# Shaping an antibody against a DUF4286 family protein

A helical protein surface poses a mixed chemical problem: its greasy side chains offer surface to bury, while its polar groups need partners once water is displaced. Here an antibody Fv faces such a site on a DUF4286 family protein from a Chitinophagaceae bacterium. All structures and binding outcomes are predictions, with no affinity measurements behind them.

Target sequence: MIVYNITMQVSWAVHVAWRQWLADEYLPAILATGLFTHYQLVRVMEVDEEEGATYAMQLYSSDIQTFREFRNSHLPGLQNIERNLWGDNVFSFNSLMEVIN

Starting antibody: VH: DVQLQESGPSLVKPSQTLSLTCSVTGDSISLNSWSWIRKFPGNRLEYMGFVNIAGGTKYNPSLKSRISITRDTSKNQYYLDLNSVTTEDTATYYCANYPLRYWGQGTLVTVSA VL: DIVLTQSPATLSVTPGNSVSLSCRASQSIGIFLHWYQQKSHESPRLLIKYISTLASGIPSRFSGSGSGTDFTLSINSVETEDFGMYFCQQIFSFPYTFGGGTKLEIK

Folding the sequences together gives this model.
């Protein structure tokens, strides 16, 4: 089981619009790929929130080959949309992890 | 509900600037991304460009030197300026929101001497 | 620019029958394909997002499928209000190009 984690720092200026977009566009697009078995969206607590809020989306893929399909075929499109809509108001980091238990 | 309405001239002479206004009701233009699309005779659609929530713009490379998209948040309007028009710019022009769910009714602009 | 090729250019159908409309992309575009309907003297209407997600208010007789470069819009039991133009659009990479359209007309 592979976990693709996307941490997103979202400025307060766009936060309300970004939350709506996440629910209406970004998450549905990711799930429409059919490449993840489940997901978890969390807000990161006990961090500096002066400039905005921090969220993490944890996407669970059955194996590394399924994740690589997402990365090669779909992720560039998601990143292009994100960049075009939000610019510097949303800053993303990612990590690829394996479930050990 | 969100409503969009295009307004502007229906006839423009070659070499002039085509200027259109999109008036928006039911939403604030400062809270979304807004697009211009045109439909040529013969049913070809062209995505012209957008202004995003931060006021940033992106333009179709075929139009980049001639196109400008701006907005006035106090009037809840956004605008298209297309410079140096030719008869090939004759089209129906649409404004639309992101994700192209709500469209204006479209306005036919003819470029003719 | 990513080119979208729609086929057939015109499709004649008797109401009550089912149809499929094709859209092919010049490169892989992932799930980043939308479908629009445009009736005479009306603006385009968003039908389907991301290959297969119905837009709000769209009847369930519309469905989408496909992957990579080959995409299909299906209309089960065509109704008289369904006649008009249908366009696909890619949103994988700017500029967000449209297909040339398929005209759905009464047989």
């Amino acid at each position: 089981m592979i976990v693709y984690n996307i941490t997103m720092q979202v400025s307060w200026a766009v936060h309300v619009a970004w939350r709506q977009w996440l629910a209406d566009e970004y998450l549905p697009a990711i799930l429409a790929t059919g490449l993840f078995t489940h997901y978890q969206l969390v807000r990161v607590m006990e961090v500096d929130e002066e400039e905005g809020a921090t969220y993490a989306m944890q996407l669970y893929s059955s194996d590394i080959q399924t994740f690589r399909e997402f990365r090669n075929s779909h992720l560039p499109g998601l990143q292009n949309i994100e960049r075009n809509l939000w610019g510097d108001n949303v800053f993303s980091f990612n990590s690829l992890m394996e479930v050990i238990n | 509900d969100v409503q969009l309405q295009e307004s502007g001239p229906s006839l423009v002479k070659p070499s002039q600037t085509l200027s259109l206004t999109c008036s928006v009701t039911g939403d604030s233009i400062s809270l979304n991304s807004w697009s211009w699309i045109r439909k040529f005779p013969g049913n070809r659609l062209e995505y012209m460009g957008f202004v995003n929530i931060a006021g940033g713009t992106k333009y179709n490379p075929s139009l980049k030197s001639r196109i400008s998209i701006t907005r006035d948040t106090s009037k809840n309007q956004y605008y298209l300026d297309l410079n140096s028009v030719t008869t090939e710019d004759t089209a129906t022009y649409y404004c639309a929101n992101y994700p192209l769910r709500y469209w204006g009714q479209g306005t036919l602009v003819t470029v003719s001497a | 620019d990513i080119v979208l090729t729609q086929s057939p250019a015109t499709l004649s159908v008797t109401p009550g029958n089912s149809v499929s409309l094709s859209c092919r992309a010049s490169q892989s575009i992932g799930i980043f394909l939308h479908w629009y309907q445009q009736k005479s003297h009306e603006s385009p209407r968003l039908l389907i997002k991301y290959i297969s997600t119905l837009a709000s208010g769209i009847p369930s007789r519309f469905s989408g499928s496909g992957s990579g470069t080959d995409f299909t819009l299906s209309i089960n039991s065509v109704e008289t209000e369904d006649f008009g133009m249908y366009f696909c659009q890619q949103i994988f990479s700017f500029p967000y190009t449209f297909g040339g359209g398929t005209k759905l007309e009464i047989k």

Numbering runs sequentially along each chain. Antibody residues are marked VH or VL, and unmarked residues belong to the target. Each variant is built on and compared with the current lead, initially the starting antibody.

## VL I to V at position 31, F to Y at position 32

Problem: In CDR-L1, VL I31 touches A29, T33 and H74, while VL F32 rests against H74, G77, L78 and I81. What follows from trimming the first and adding a hydroxyl to the second?

Solution: Predicted affinity decreases sharply, and no reliable complex emerges. The hydroxyl may suit this largely greasy patch poorly, but either mutation could be responsible.

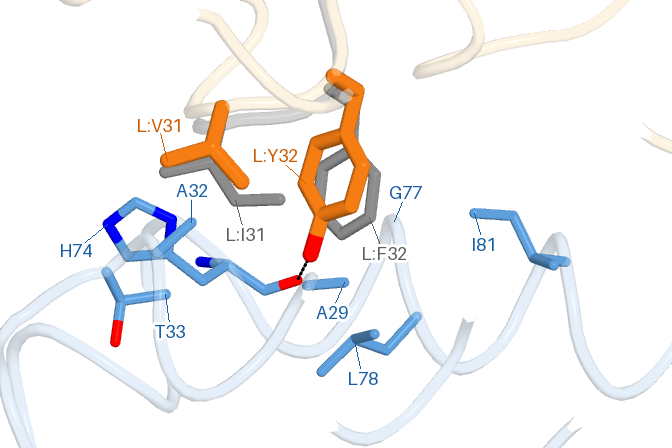
VL I to V at position 31 and F to Y at position 32 near A29, H74 and I81, with old side chains gray, new ones orange and target residues blue. Throughout, dashed lines are the polar contacts of just the one model drawn; some don't hold up in repeat predictions, and the text doesn't count them.

## VL F to R at position 32, I to T at position 91, S to L at position 93

Problem: VL F32 and VL I91 both touch I81, and VL S93 grazes N80. How do arginine, threonine and leucine fare here?

Solution: The variant ranks far lower, with no dependable binding geometry. Placing charged and polar groups beside I81 is a plausible cost.

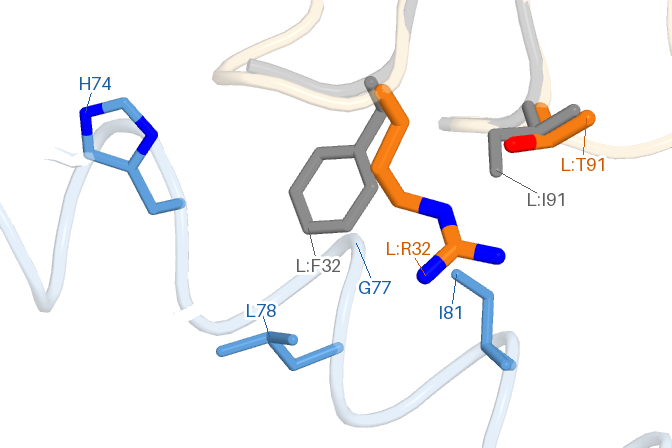
VL F to R at position 32 and I to T at position 91, overlaid on the earlier pose beside H74, L78 and I81.

## VH P to Y at position 99, VL F to W at position 92

Problem: VH P99 in CDR-H3 touches E25. VL F92 in CDR-L3 covers P76 and G77, its backbone hydrogen-bonding to N80. What do larger rings do?

Solution: The modelled interface improves, making this the current lead. VH Y99 hydrogen-bonds to W21 and touches W21, E25 and L85, while VL W92 extends to S73 and H74. The added coverage probably outweighs losses such as the salt bridge from VL K49 to E25.

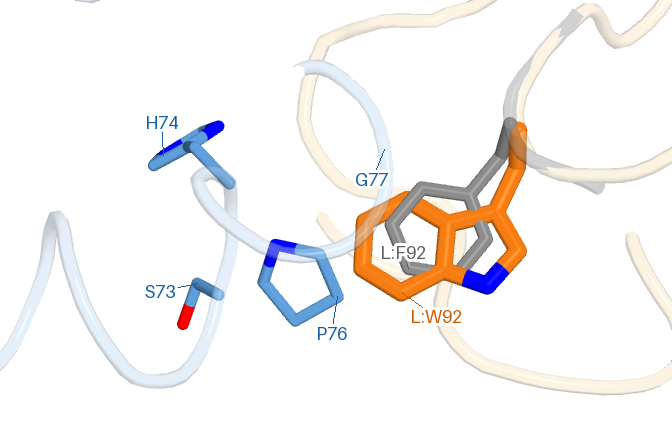
VL F to W at position 92, with S73, H74, P76 and G77.

## VL I to H at position 31, S to D at position 93

Problem: VL I31 now touches A32, T33 and H74, with a backbone hydrogen bond to H74. VL S93 skims N80. How do histidine and aspartate compare?

Solution: This variant is expected to be a stronger binder, and both mutations carry forward. VL H31 keeps those contacts and adds a hydrogen bond to the A29 backbone. It is the likelier contributor, since VL D93 hardly reaches N80.

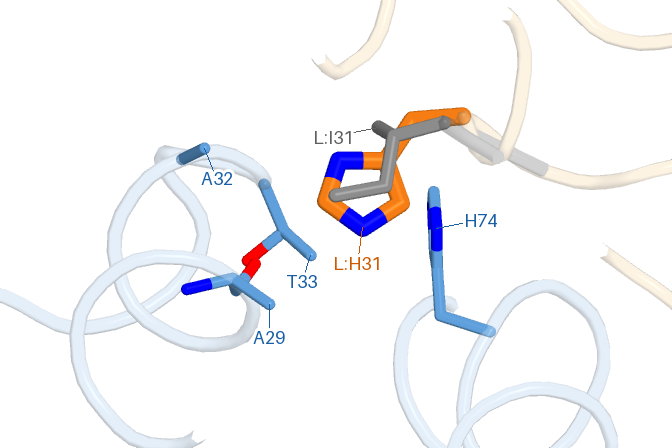
VL I to H at position 31, with A29, A32, T33 and H74.

## VH I to W at position 53; VL G to H at position 30, Y to N at position 96

Problem: VH I53 in CDR-H2 meets A17 and W86, VL G30 brushes S73 and H74, and VL Y96 hydrogen-bonds to N84. What happens when two grow and the third shrinks?

Solution: The variant falls far behind in the prediction, without a trustworthy pose. Asparagine may be too short to reach N84, though crowding elsewhere is also possible.

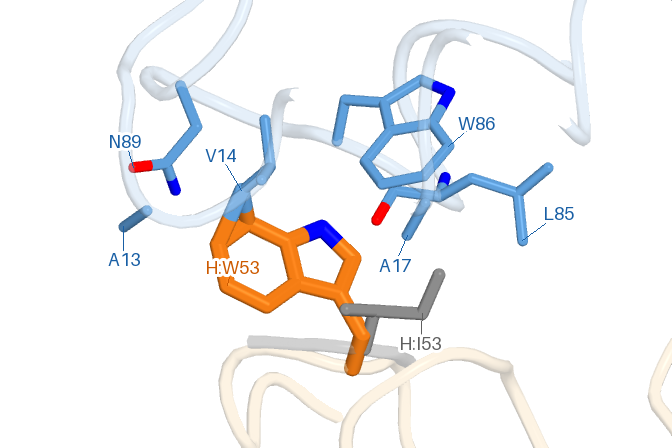
VH I to W at position 53, near V14, A17 and W86.

## VH L to Y at position 31, VL Y to R at position 96

Problem: VH L31 in CDR-H1 grazes A17, and VL Y96 bonds to N84. Can tyrosine and arginine fill these roles?

Solution: The modelled interface deteriorates markedly. VH Y31 adds little, and VL R96 finds no lasting partner, suggesting that a flexible donor cannot replace the ring-held hydroxyl. VL H31 also loses its backbone bond to H74.

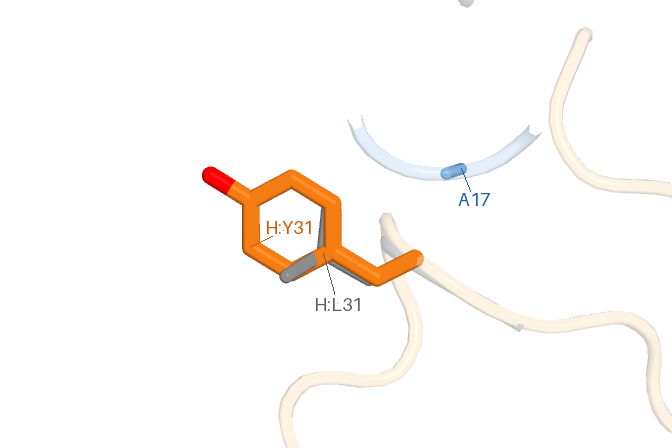
VH L to Y at position 31, beside A17.

## VH S to M at position 33, VL Y to F at position 96

Problem: VH S33 only skims L85, while VL Y96 bonds to N84. What comes of making both less polar?

Solution: A much weaker binder is predicted. VH M33 reaches L85, but VL F96 has no hydroxyl to offer N84. That missing bond is a likely cost, although methionine may share the blame.

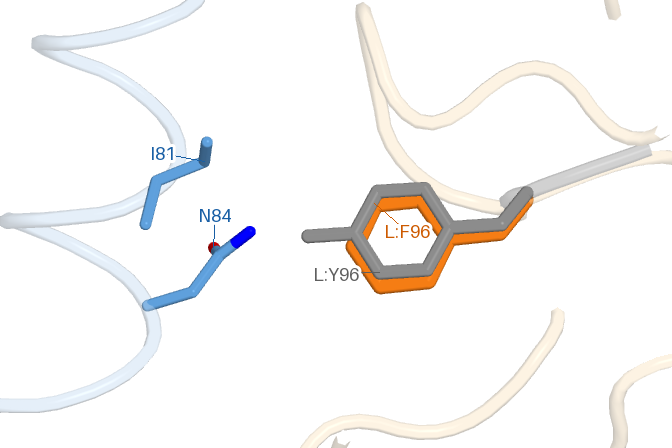
VL Y to F at position 96, with I81 and N84.

## VH I to N at position 53, Y to S at position 98

Problem: VH I53 touches A17 and W86, and VH Y98 leans on L85. How do more polar, compact residues perform?

Solution: The variant ranks far lower. VH N53 retains only W86, and VH S98 makes no consistent contact, probably leaving hydrophobic surface uncovered.

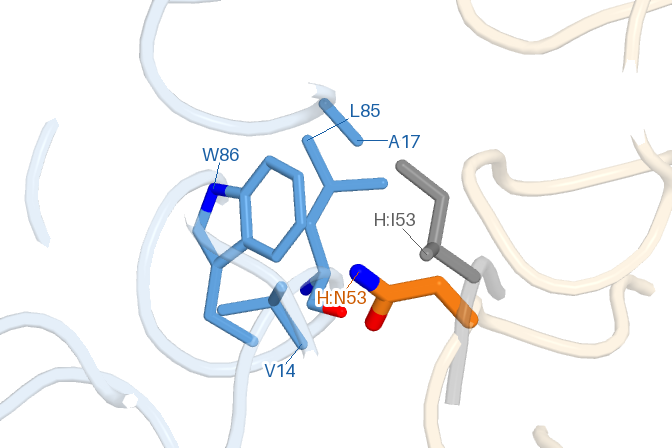
VH I to N at position 53, near A17, L85 and W86.

## VL F to I at position 32, Y to F at position 50, I to W at position 91

Problem: VL F32 spans H74, G77, L78 and I81, VL Y50 in CDR-L2 touches A29 and A32, and VL I91 grazes I81. What does redistributing their bulk do?

Solution: Predicted affinity decreases steeply. VL I32 loses H74, VL F50 loses A32, and VL W91 scarcely engages the target. The VL H31 backbone bond to H74 also disappears, so no single cause stands out.

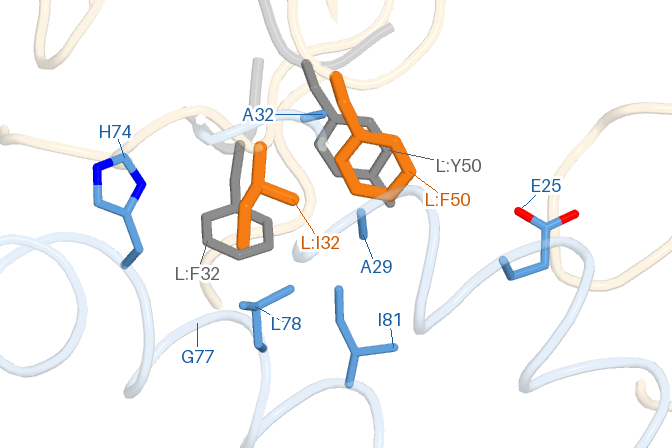
VL F to I at position 32 and Y to F at position 50, with A29, A32, H74 and I81.

## VH K to Q at position 58, Y to K at position 99

Problem: VH K58 hydrogen-bonds to N84, and VH Y99 engages W21, E25 and L85. How does moving the positive charge toward acidic E25 play out?

Solution: The variant comes out far behind in the prediction, with no convincing complex. Lysine probably cannot replace the ring against W21, and the bond to N84 may suffer too.

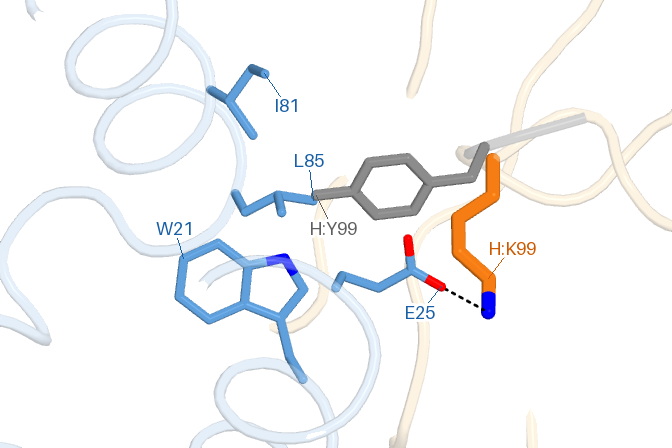
VH Y to K at position 99, near W21, E25 and L85.

## VH S to K at position 33, N to S at position 52

Problem: VH S33 brushes L85, while VH N52 touches L85 and hydrogen-bonds to the backbones of N84 and L85. What if one lengthens and the other shortens?

Solution: The modelled interface deteriorates severely. VH K33 reaches L85, but VH S52 loses steady contact, probably being too short to make those bonds.

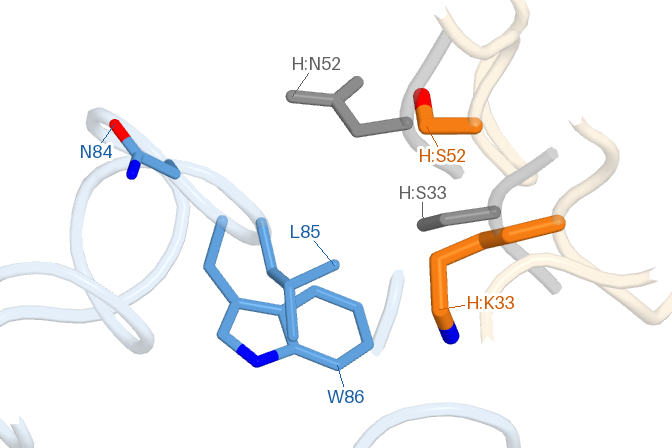
VH S to K at position 33 and N to S at position 52, with N84, L85 and W86.

## VH I to Y at position 53, VL H to M at position 31

Problem: VH I53 meets A17 and W86. VL H31 touches A32, T33 and H74 and bonds to the A29 backbone. How do tyrosine and methionine compare?

Solution: Predicted affinity is essentially unchanged, so the current lead stays. VH Y53 adds W21 and L85, while VL M31 gives up the A29 bond but keeps its backbone bond to H74. Gain and loss may cancel.

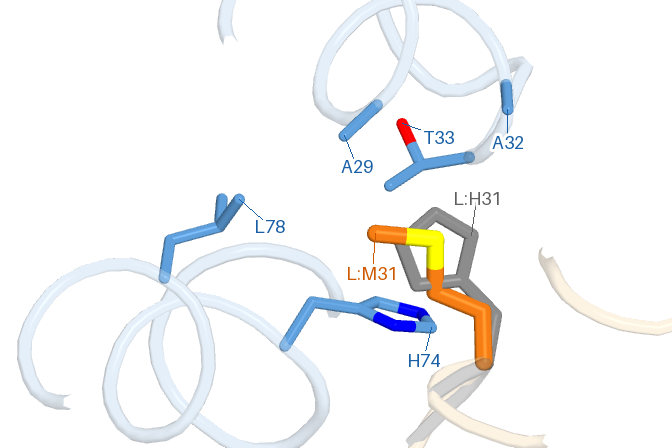
VL H to M at position 31, with A29, T33 and H74.

## VL F to M at position 32, I to Y at position 91

Problem: VL F32 covers H74, G77, L78 and I81, and VL I91 skims I81. What follows when the ring changes places?

Solution: The variant ranks about level and is not kept. VL M32 still meets L78 and I81, while VL Y91 makes only glancing contact. A flexible nonpolar chain appears adequate at VL position 32.

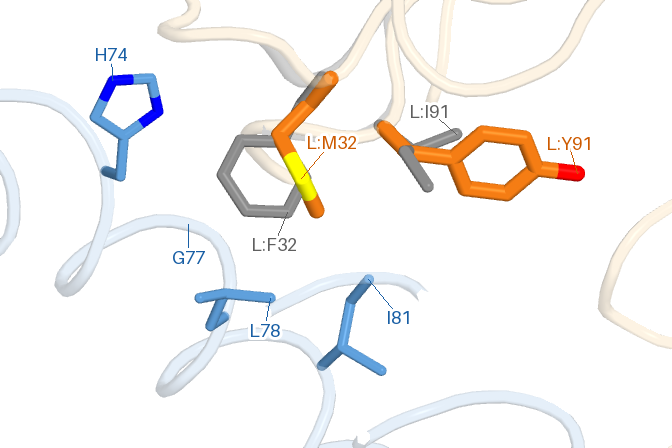
VL F to M at position 32 and I to Y at position 91, with G77, L78 and I81.

## VH Y to N at position 99, VL Y to I at position 96

Problem: VH Y99 engages W21, E25 and L85, and VL Y96 bonds to N84. Can smaller residues serve?

Solution: This is expected to be a far weaker binder. VH N99 hydrogen-bonds to E25 but abandons W21, and VL I96 has no stable contact. One new bond apparently cannot repay these losses.

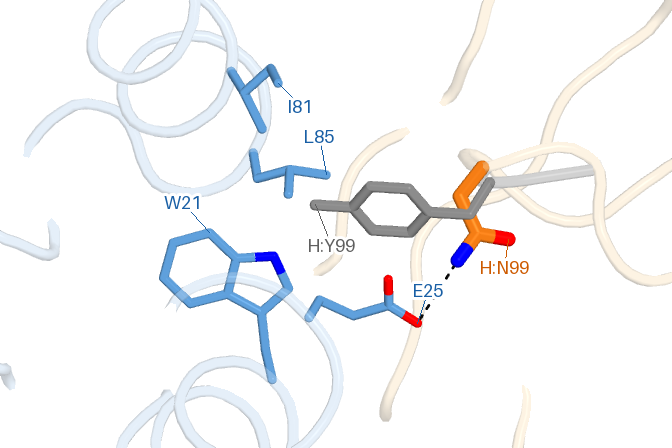
VH Y to N at position 99, near W21, E25 and L85.

## VH S to W at position 33, VL I to Y at position 91

Problem: VH S33 grazes L85, and VL I91 grazes I81. What do aromatic rings bring to these light contacts?

Solution: Predicted affinity decreases greatly. VH W33 touches W21, L85 and W86 and bonds to the L85 backbone, while VH N52 loses its own bond there. VL Y91 remains peripheral and appeared earlier without a net penalty, so tryptophan crowding its neighbours is the likelier cause.

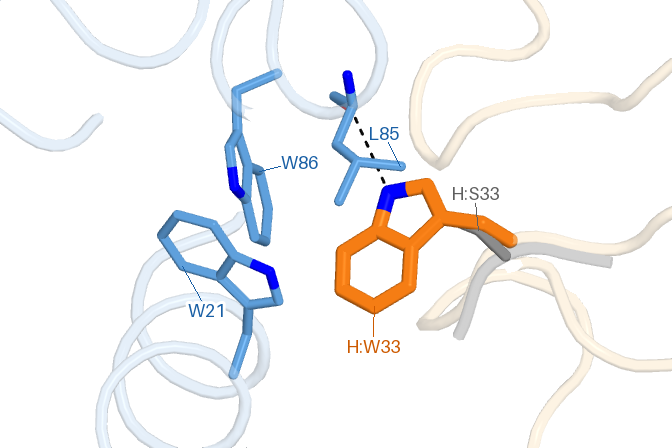
VH S to W at position 33, with W21, L85 and W86.

## VH A to I at position 54, Y to F at position 98; VL F to L at position 32

Problem: VH A54 brushes N89 in a target loop, VH Y98 touches L85, and VL F32 spans H74, G77, L78 and I81. How do these nonpolar replacements fare?

Solution: The variant comes out ahead in the prediction and becomes the current lead. VH I54 rests against N89, and VH F98 adds I81. VL L32 keeps only G77, but VL H31 now reaches L78 and VL I91 meets I81. This repacking may explain the gain, though no mutation is isolated.

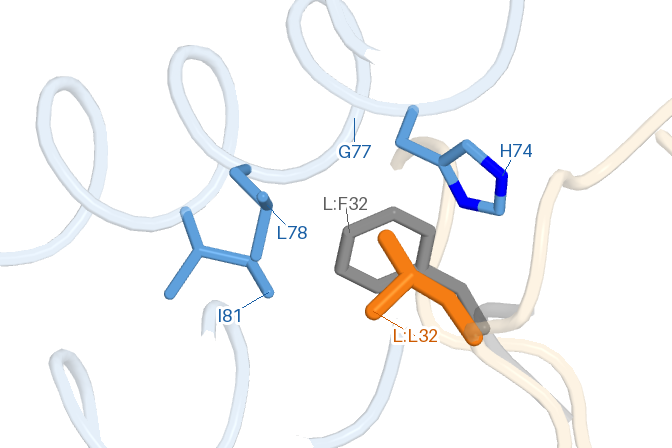
VL F to L at position 32, with H74, G77, L78 and I81.

## What this target wants from a binder

That last variant is the overall best, ranking far higher than the starting antibody, with a confidently modelled interface.

Final antibody: VH: DVQLQESGPSLVKPSQTLSLTCSVTGDSISLNSWSWIRKFPGNRLEYMGFVNIIGGTKYNPSLKSRISITRDTSKNQYYLDLNSVTTEDTATYYCANFYLRYWGQGTLVTVSA VL: DIVLTQSPATLSVTPGNSVSLSCRASQSIGHLLHWYQQKSHESPRLLIKYISTLASGIPSRFSGSGSGTDFTLSINSVETEDFGMYFCQQIWDFPYTFGGGTKLEIK

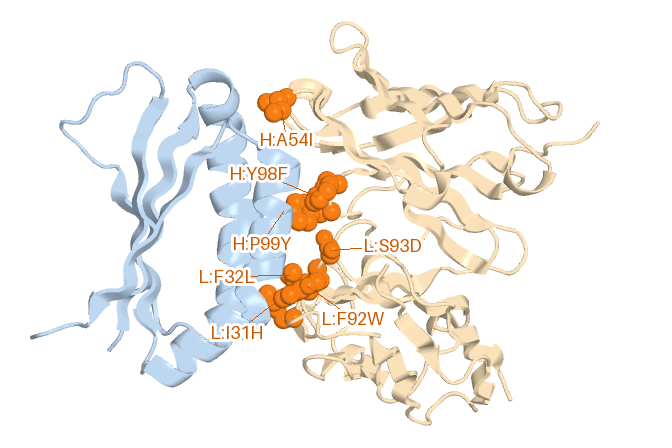
The final complex, with the target pale blue, the antibody pale orange and side chains that differ from the start as orange spheres.

Because mutations always came in groups, each preference is an inference. The predictions favor polar anchors around N84: VH N52 for the N84 and L85 backbones, with VH K58 and VL Y96 also bonding to N84. Every variant replacing one of these ranks far lower.

They also favor rings on the helices: VH Y99 at W21 and E25, VH F98 at I81 and L85, VL W92 at S73, H74, P76 and G77, and VL Y50 at A29 and A32. VL H31 combines packing with hydrogen bonds to A29 and H74, and VH R101 forms a salt bridge with E25.

Medium-sized nonpolar side chains suit VH positions 53 and 54 and VL positions 32 and 91, with some tolerance for tyrosine at VH 53 and VL 91. The predictions argue against polar or charged groups at VL 32, loss of the rings at VH 98 and 99, and anything bulky in place of VH S33, even when it adds contacts.